Editing an antibody Fv against CutA

The target is the divalent-cation tolerance protein CutA from the Patescibacteria group: MAKSGYLRVLISAENSAQANTILDALLGKKLVAGGMITKGPAKVWWKGEIVEMEYYNISVLTKEMHRKAVIAQVKQVSVEEVPMIALFPLEGNKELLDWIDVSIR

The starting Fv, with its heavy chain (HC) and light chain (LC) each numbered sequentially: VH: EVQLQQSGAELVKPGASVKLSCTASGFTSTEYVAHWVKQRPEQGLEWIGRIIPINGDIRYDPKFQGKATITADTSSNSAYLQVSSLTSEDTAVYYCARTDFGHKSMEYWGQGTSVTVSS VL: DIQMTQTTSSLSASLGDRVTISCRASQDILKLLNWYQQKPDGTVKLLIYYATSLHSGVPSRFSGSGSGTDYSLTISNLEQEDVATYFCQQFYGDLRTFGGGTKLEIK

Predicted starting complex, target first:
């Protein structure tokens, strides 16, 4: 089966200002149809230890054809040299996918 | 805390090359970004480029492409800058700078290395 | 190619003064800007990252502001140790560009 032409992308941000800057930049270039910013506690392995931190996550919806452009834009505006960017194939109801198609390039 | 120690002053002839070093000490990780910055006498700071040693990604300012070569050695916790085909325009203090975990700010700076290209 | 302009190359002020150093980018850099202090002995330190965030250990009399193309560093209650040259630096994208610097002296 061919994969869907749609993606959900999770993007790390260290604070609210960065999360909004990244999301606004993606929306402004019409690379994503929309996004949600969440904040919550996280635990990660770091230098051999489990470190606890507050984590900002940006969840955005886009098309597979914009994969490279989304990654490039996030890297351009993040305060981090190598931000965490995770990409997931997206399936959804027709209305959701149609909305993505008409909202972005 | 990270401390950056740069190699000593250099007096070199036009047309030659020089290789400068910057070694970190104290608590460090392998996930860092090393930068090099040039400052000519009585002038401002110019960014040369940076390397991310863990994945080998390198970026140069176009002005220094072909003039500067940045390398790193994670086993010795060191970064290097080679400047080739030296001219009087290369007479400067060269700083190394670094972040842990890839922030784009330059949090730690070395003391600078003076390079003088003899006329 | 993003240029950073600090139109004031040197500045004299008195102890206790409030001084403001300006920096302009040739395009919108989305607050992706740092401020550095270079002491007369050549020592360089990060003061402010991301336009407004004070780096650890930097006195609270330093503050940063601005957005878009126009940014400022403000030093309130100027002290002798603040004699230095101040550089802004953009980090939009994969290149870095410093402003020309503003040298601060105490009269």
């Amino acid at each position: 089966m061919a994969k869907s032409g749609y993606l959900r992308v999770l993007i790390s941000a260290e604070n609210s200002a960065q999360a909004n800057t990244i999301l606004d930049a993606l929306l402004g270039k019409k690379l994503v149809a929309g996004g949600m910013i969440t904040k919550g506690p996280a635990k990660v392995w770091w230098k051999g230890e489990i470190v606890e931190m507050e984590y900002y996550n940006i969840s955005v919806l886009t098309k597979e054809m914009h994969r490279k452009a989304v990654i490039a834009q996030v890297k351009q505006v993040s305060v981090e040299e190598v931000p965490m960017i995770a990409l997931f194939p997206l399936e959804g109801n027709k209305e959701l996918l149609d909305w993505i198609d008409v909202s972005i390039r | 805390e990270v401390q950056l120690q740069q190699s000593g002053a250099e007096l070199v002839k036009p047309g030659a090359s020089v290789k400068l070093s910057c070694t970190a000490s104290g608590f460090t990780s392998t996930e860092y970004v090393a930068h090099w910055v040039k400052q000519r006498p009585e002038q401002g700071l110019e960014w040369i480029g940076r390397i991310i040693p863990i994945n080998g990604d390198i970026r140069y300012d176009p002005k220094f492409q072909g003039k500067a070569t940045i390398t790193a050695d994670t086993s010795s916790n060191s970064a290097y800058l080679q400047v080739s085909s030296l001219t009087s325009e290369d007479t400067a203090v060269y700083y190394c700078a670094r972040t842990d975990f890839g922030h784009k700010s330059m949090e730690y700076w070395g003391q600078g290395t003076s390079v003088t290209v003899s006329s | 190619d993003i240029q950073m302009t600090q139109t004031t190359s040197s500045l004299s002020a008195s102890l206790g003064d409030r001084v403001t150093i300006s920096c302009r980018a040739s395009q919108d850099i989305l607050k992706l800007l740092n401020w550095y202090q270079q002491k007369p002995d050549g020592t360089v330190k990060l003061l402010i990252y991301y336009a407004t965030s004070l780096h650890s250990g930097v006195p609270s009399r330093f503050s940063g502001s601005g957005s878009g193309t126009d940014y400022s560093l403000t030093i309130s209650n100027l002290e002798q140790e603040d004699v230095a040259t101040y550089f802004c630096q953009q980090f939009y994208g994969d290149l870095r560009t410093f402003g020309g610097g503003t040298k601060l002296e105490i009269k």

All structures and effects on binding described here come from computation, not experiment.

1. Benchmarked against the starting Fv, the design with HC F27→W and HC I52→G ranks lower for predicted binding. HC F27 packs against target K47 and HC I52 against target E81, but neither replacement keeps a steady contact. The salt bridge from HC R50 to E81 also disappears. Removing the isoleucine side chain may leave that charge pair less supported, although either edit could be responsible. The starting Fv remains the current lead.

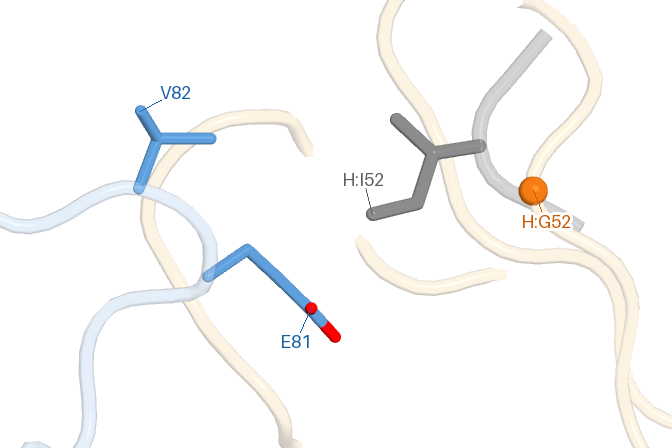
HC I52→G near target E81 and V82, with the old side chain in gray, the new one in orange and target residues in blue. Throughout, dashed lines are the polar contacts of just the one model drawn; some don't hold up in repeat predictions, and the text doesn't count them.

2. The HC K104→H and LC R96→N edits are predicted to reduce affinity sharply, and the design cannot be placed reliably on the target. In the current lead, HC K104 hydrogen-bonds to the backbone of target K75, S78 and V79 and lies along V79, E80 and E81. LC R96 forms a salt bridge with E81. Histidine and asparagine are shorter and largely uncharged, so the pair probably gives up both reach and attraction to this acidic loop.

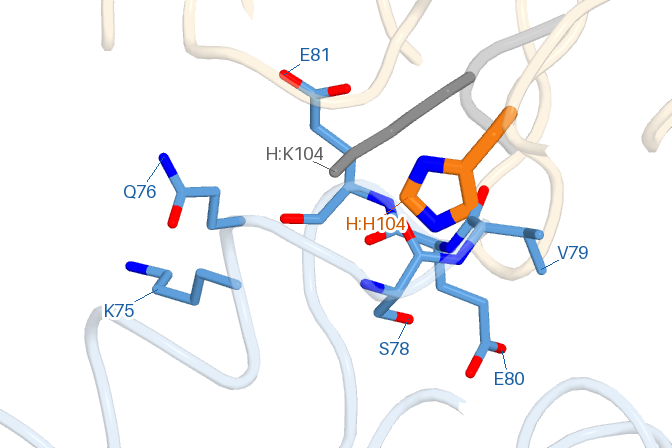
HC K104→H, laid onto the earlier design's pose, beside target K75, S78, V79, E80 and E81.

3. Modeling suggests that, with HC D100→W and LC L32→W, the binder loses much of its affinity. Again no dependable pose emerges. In the current lead, HC D100 only grazes target K47, while LC L32 rests on target V77. Crowding by the large indole rings is plausible, but this design cannot show which site is sensitive.

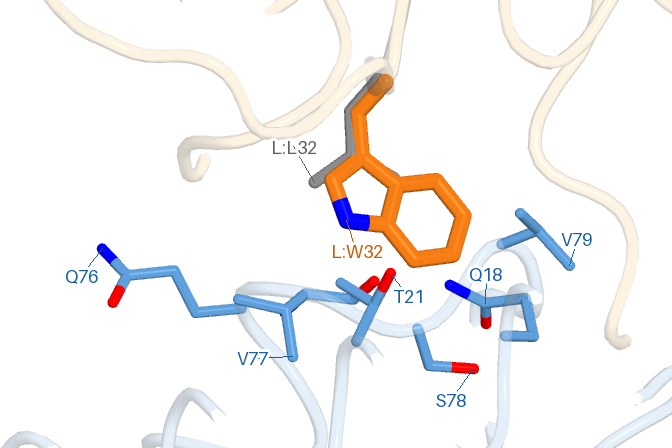
LC L32→W, laid onto the earlier design's pose, near target Q76, V77, S78 and V79.

4. Compared with the current lead, the design carrying only LC L32→W ranks far lower for predicted binding. Its placement is also uncertain, so this edit is enough to disrupt the modeled complex without HC D100→W. The space beside target V77 apparently accommodates leucine but not a broad, rigid ring.

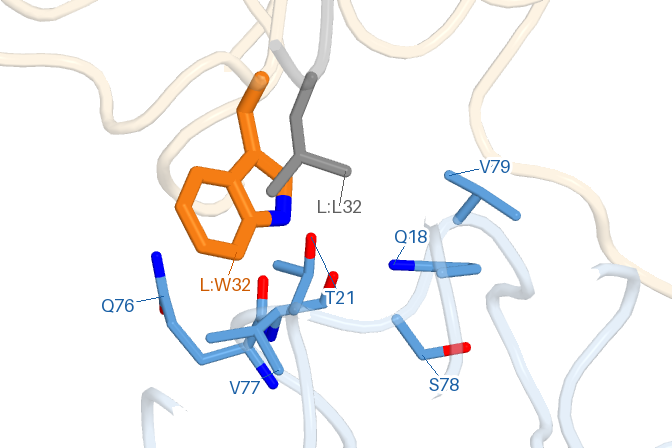
LC L32→W near target Q18, T21, V77 and V79.

5. The HC G102→R edit is predicted to enhance affinity. The glycine makes a backbone hydrogen bond with target E81, whereas the arginine packs against target W46 and M53. Its neighbors in CDR-H3 adjust too: HC F101 now pairs its backbone with those of E81 and V82, and HC D100 meets W46, while HC I52 loses touch with E81. The gain could come from the new side chain or from the resettled loop. This design becomes the current lead.

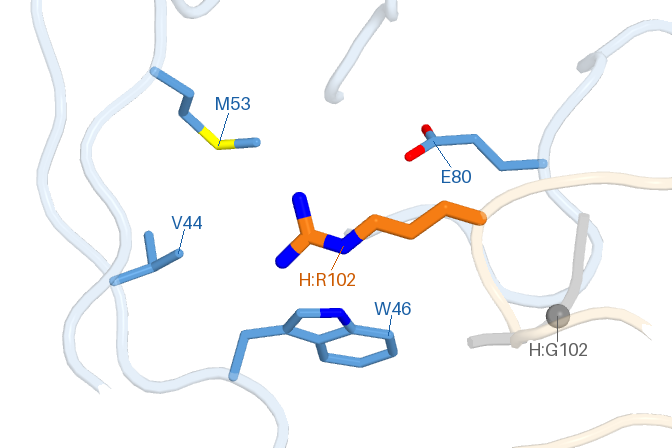
HC G102→R, with the old binder laid onto the new pose, near target V44, W46, M53 and E80.

6. Modeling suggests that, with HC R50→K and LC Y92→L, the binder gains affinity. HC K50 keeps the salt bridge to target E81 and also packs against it. LC L92 still touches target Q76, but lacks the tyrosine's hydrogen bond to it and its contact with V77. Elsewhere, HC E31 draws back from target W46, HC R102 leaves M53, and LC D94 comes near the like charge of E81. A closer fit of lysine to E81 may help, but these mixed changes do not readily explain the gain. Both edits are carried forward.

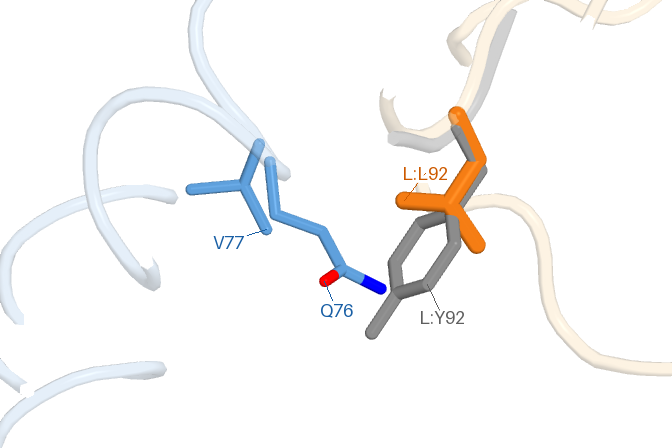
LC Y92→L beside target Q76 and V77.

7. Against the current lead, the design with LC F91→R and LC G93→R ranks far lower for predicted binding. It has no trustworthy pose. LC F91 had covered target V79, and LC G93 had made a backbone hydrogen bond with target Q76. Although acidic target residues lie nearby, these positions probably need a nonpolar surface and a close backbone approach, and long charged side chains suit neither.

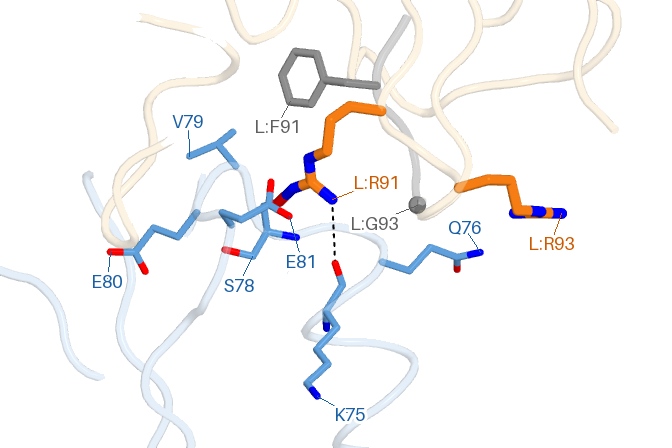
LC F91→R and LC G93→R near target Q76, S78, V79, E80 and E81.

8. The HC E31→N and HC K50→R edits are expected to reduce affinity. HC N31 packs on target W46, which the glutamate only brushes. The restored arginine keeps the salt bridge to target E81 but lacks the lysine's packing, and HC D100 loses contact with target K47. Together with design 6, this hints that lysine suits HC position 50 better, though neither design tests it alone.

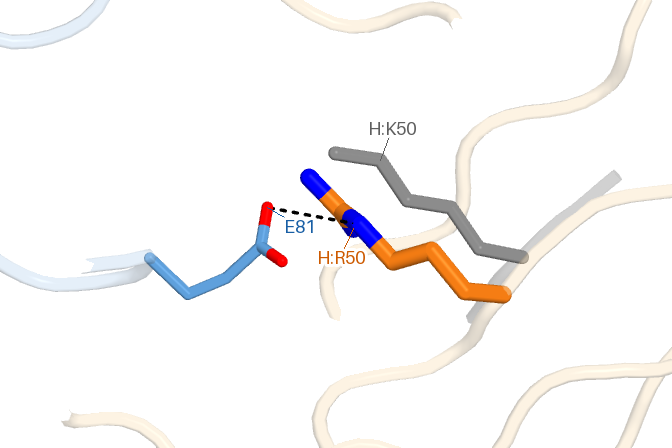
HC K50→R beside target E81.

9. Modeling suggests that, with HC T30→D and HC R102→S, the binder retains about the same affinity. HC position 30 has no steady target contact in either form. Serine gives up the arginine's packing on target W46 and only skims E14, V79 and E80. Unless the aspartate compensates, that packing appears dispensable, and the gain in design 5 may owe more to the loop's shape once glycine is replaced. The current lead is kept.

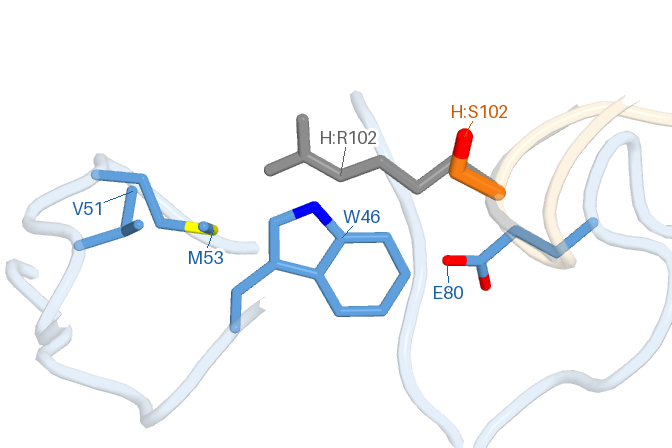
HC R102→S near target W46, V51, M53 and E80.

10. Benchmarked against the current lead, the design with HC R102→I and LC G93→S ranks far lower for predicted binding. The isoleucine packs on target E81 and V82 instead of W46, and LC S93 loses the backbone hydrogen bond to target Q76. HC D100 lets go of W46 and K47, including a salt bridge to the latter. New contacts from HC F101 to W46, LC Y49 to E14 and LC Y50 to A17 evidently do not compensate. Branched isoleucine may distort CDR-H3, or LC position 93 may need glycine, as design 7 also suggests.

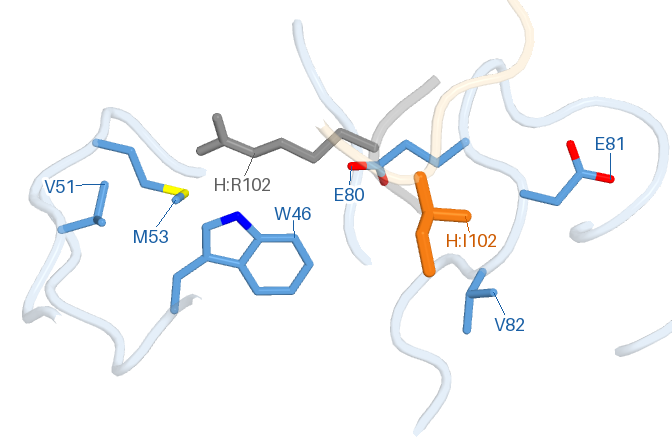
HC R102→I near target W46, E80, E81 and V82.

11. The LC L32→S and LC F91→V edits are predicted to reduce affinity greatly. Neither smaller residue holds its contact, with target V77 and V79 respectively. HC K104 also loses a hydrogen bond to the backbone of target Q76, and LC Y50 no longer packs on Q18. The heavy chain picks up contacts with W46 and E81, but these seem a poor exchange for nonpolar cover over the two valines.

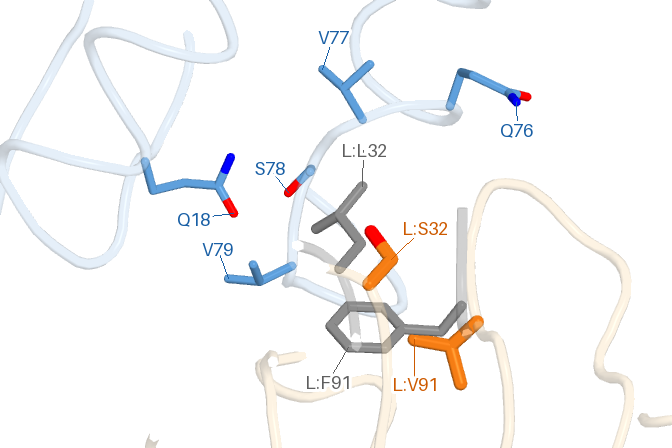
LC L32→S and LC F91→V near target Q76, V77, S78 and V79.

12. Modeling suggests that, with HC T99→G and LC Y49→F, the binder gains affinity. The framework residue LC Y49 only grazes target E14, whereas phenylalanine, lacking the hydroxyl, packs against target V79. HC position 99 has no steady contact before or after, and HC D100 loses its packing on target K47. Extra nonpolar cover for V79 is a likely benefit, though the glycine may also help by freeing CDR-H3. This design becomes the current lead.

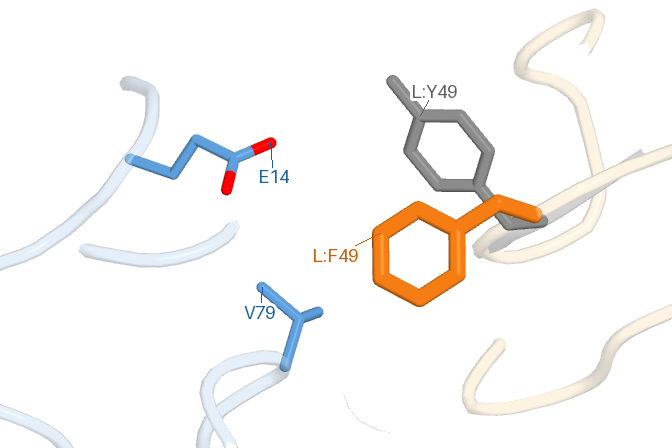
LC Y49→F near target E14 and V79.

13. Relative to the current lead, the design with HC F101→A and LC R96→K ranks far lower for predicted binding. Alanine preserves the backbone hydrogen bonds to target E81 and V82 but loses the ring's packing on V82. LC K96 remains positive yet fails to hold the salt bridge to E81, perhaps because it lacks arginine's reach and broad bonding group. A new hydrogen bond from HC Y32 to target K47 does not make up the difference. Either loss could dominate.

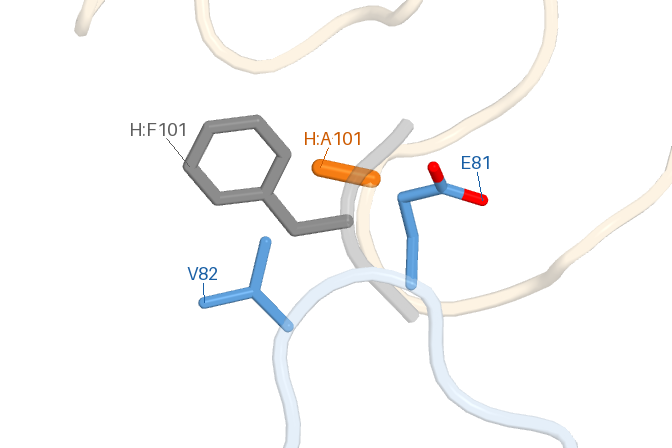
HC F101→A beside target E81 and V82.

14. The LC L32→D edit is predicted to reduce affinity. Where leucine packs on target V77, aspartate makes only glancing contact with Q76, V77 and V79. LC L30 also loses target T21, and LC L92 loses Q76. Aspartate resembles leucine in shape but is costly to bury. Taken with the tryptophan and serine designs, this suggests that the site needs a medium-sized nonpolar side chain.

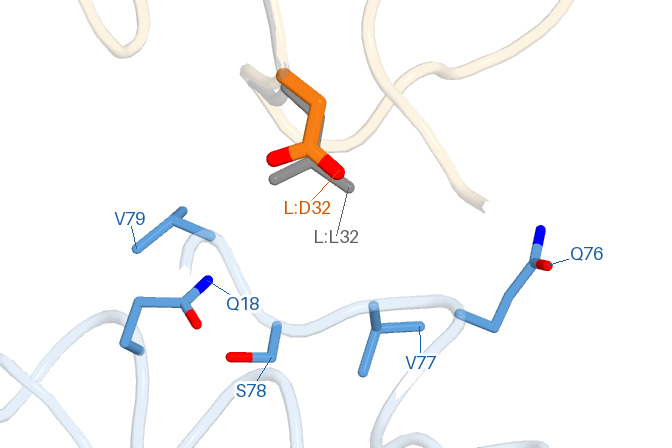
LC L32→D near target Q76, V77, S78 and V79.

15. Modeling suggests that, with HC D100→N and LC L30→A, the binder loses affinity. HC position 100 changes little, going from faint contact with target W46 and E81 to faint contact with E81 alone. LC A30 loses the leucine's packing on target T21 and V77, and HC K104 loses its hydrogen bond to the Q76 backbone. The shortened leucine is the likelier cause, although it is not tested alone.

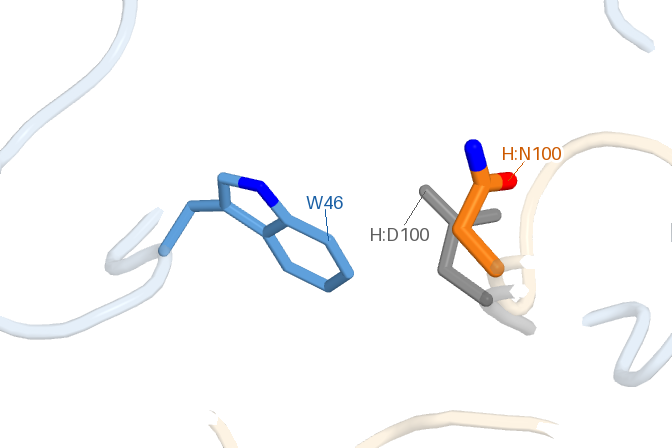
HC D100→N near target W46.

The best overall is design 12, which ranks far above the starting Fv for predicted binding and has a confidently modeled interface. It carries HC R50→K, T99→G and G102→R, with LC Y49→F and Y92→L.

Its sequence is: VH: EVQLQQSGAELVKPGASVKLSCTASGFTSTEYVAHWVKQRPEQGLEWIGKIIPINGDIRYDPKFQGKATITADTSSNSAYLQVSSLTSEDTAVYYCARGDFRHKSMEYWGQGTSVTVSS VL: DIQMTQTTSSLSASLGDRVTISCRASQDILKLLNWYQQKPDGTVKLLIFYATSLHSGVPSRFSGSGSGTDYSLTISNLEQEDVATYFCQQFLGDLRTFGGGTKLEIK

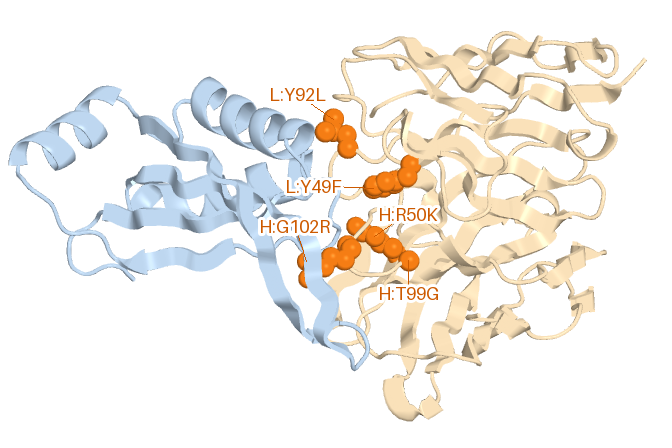
The whole final complex, with the target in pale blue, the binder in pale orange and the side chains that differ from the start as orange spheres.

The predictions favor a binder that grips the target from K75 to V82 with both nonpolar and charged side chains. Target V77 wants medium-sized nonpolar partners, supplied by leucines at LC 30, 32 and 92, with LC L32 the best supported. Target V79 is covered by the aromatic rings of LC F49, Y50 and F91, and target V82 by HC F101.

Target E81 wants positive partners of the right geometry, here HC K50 and LC R96. HC K104 reaches along the same stretch to bond with its backbone, aided by backbone hydrogen bonds from HC F101 and LC G93. At HC 102, arginine is favored over glycine, and in the final model it touches target W46 and pairs with E80, although serine appears tolerable.

The predictions argue against bulk or negative charge at LC 32. With less certainty, because the edits come in pairs, they also discourage shrinking the side chains that cover the target's valines, replacing LC G93, and changing HC K104 or LC R96, even where the charge is preserved.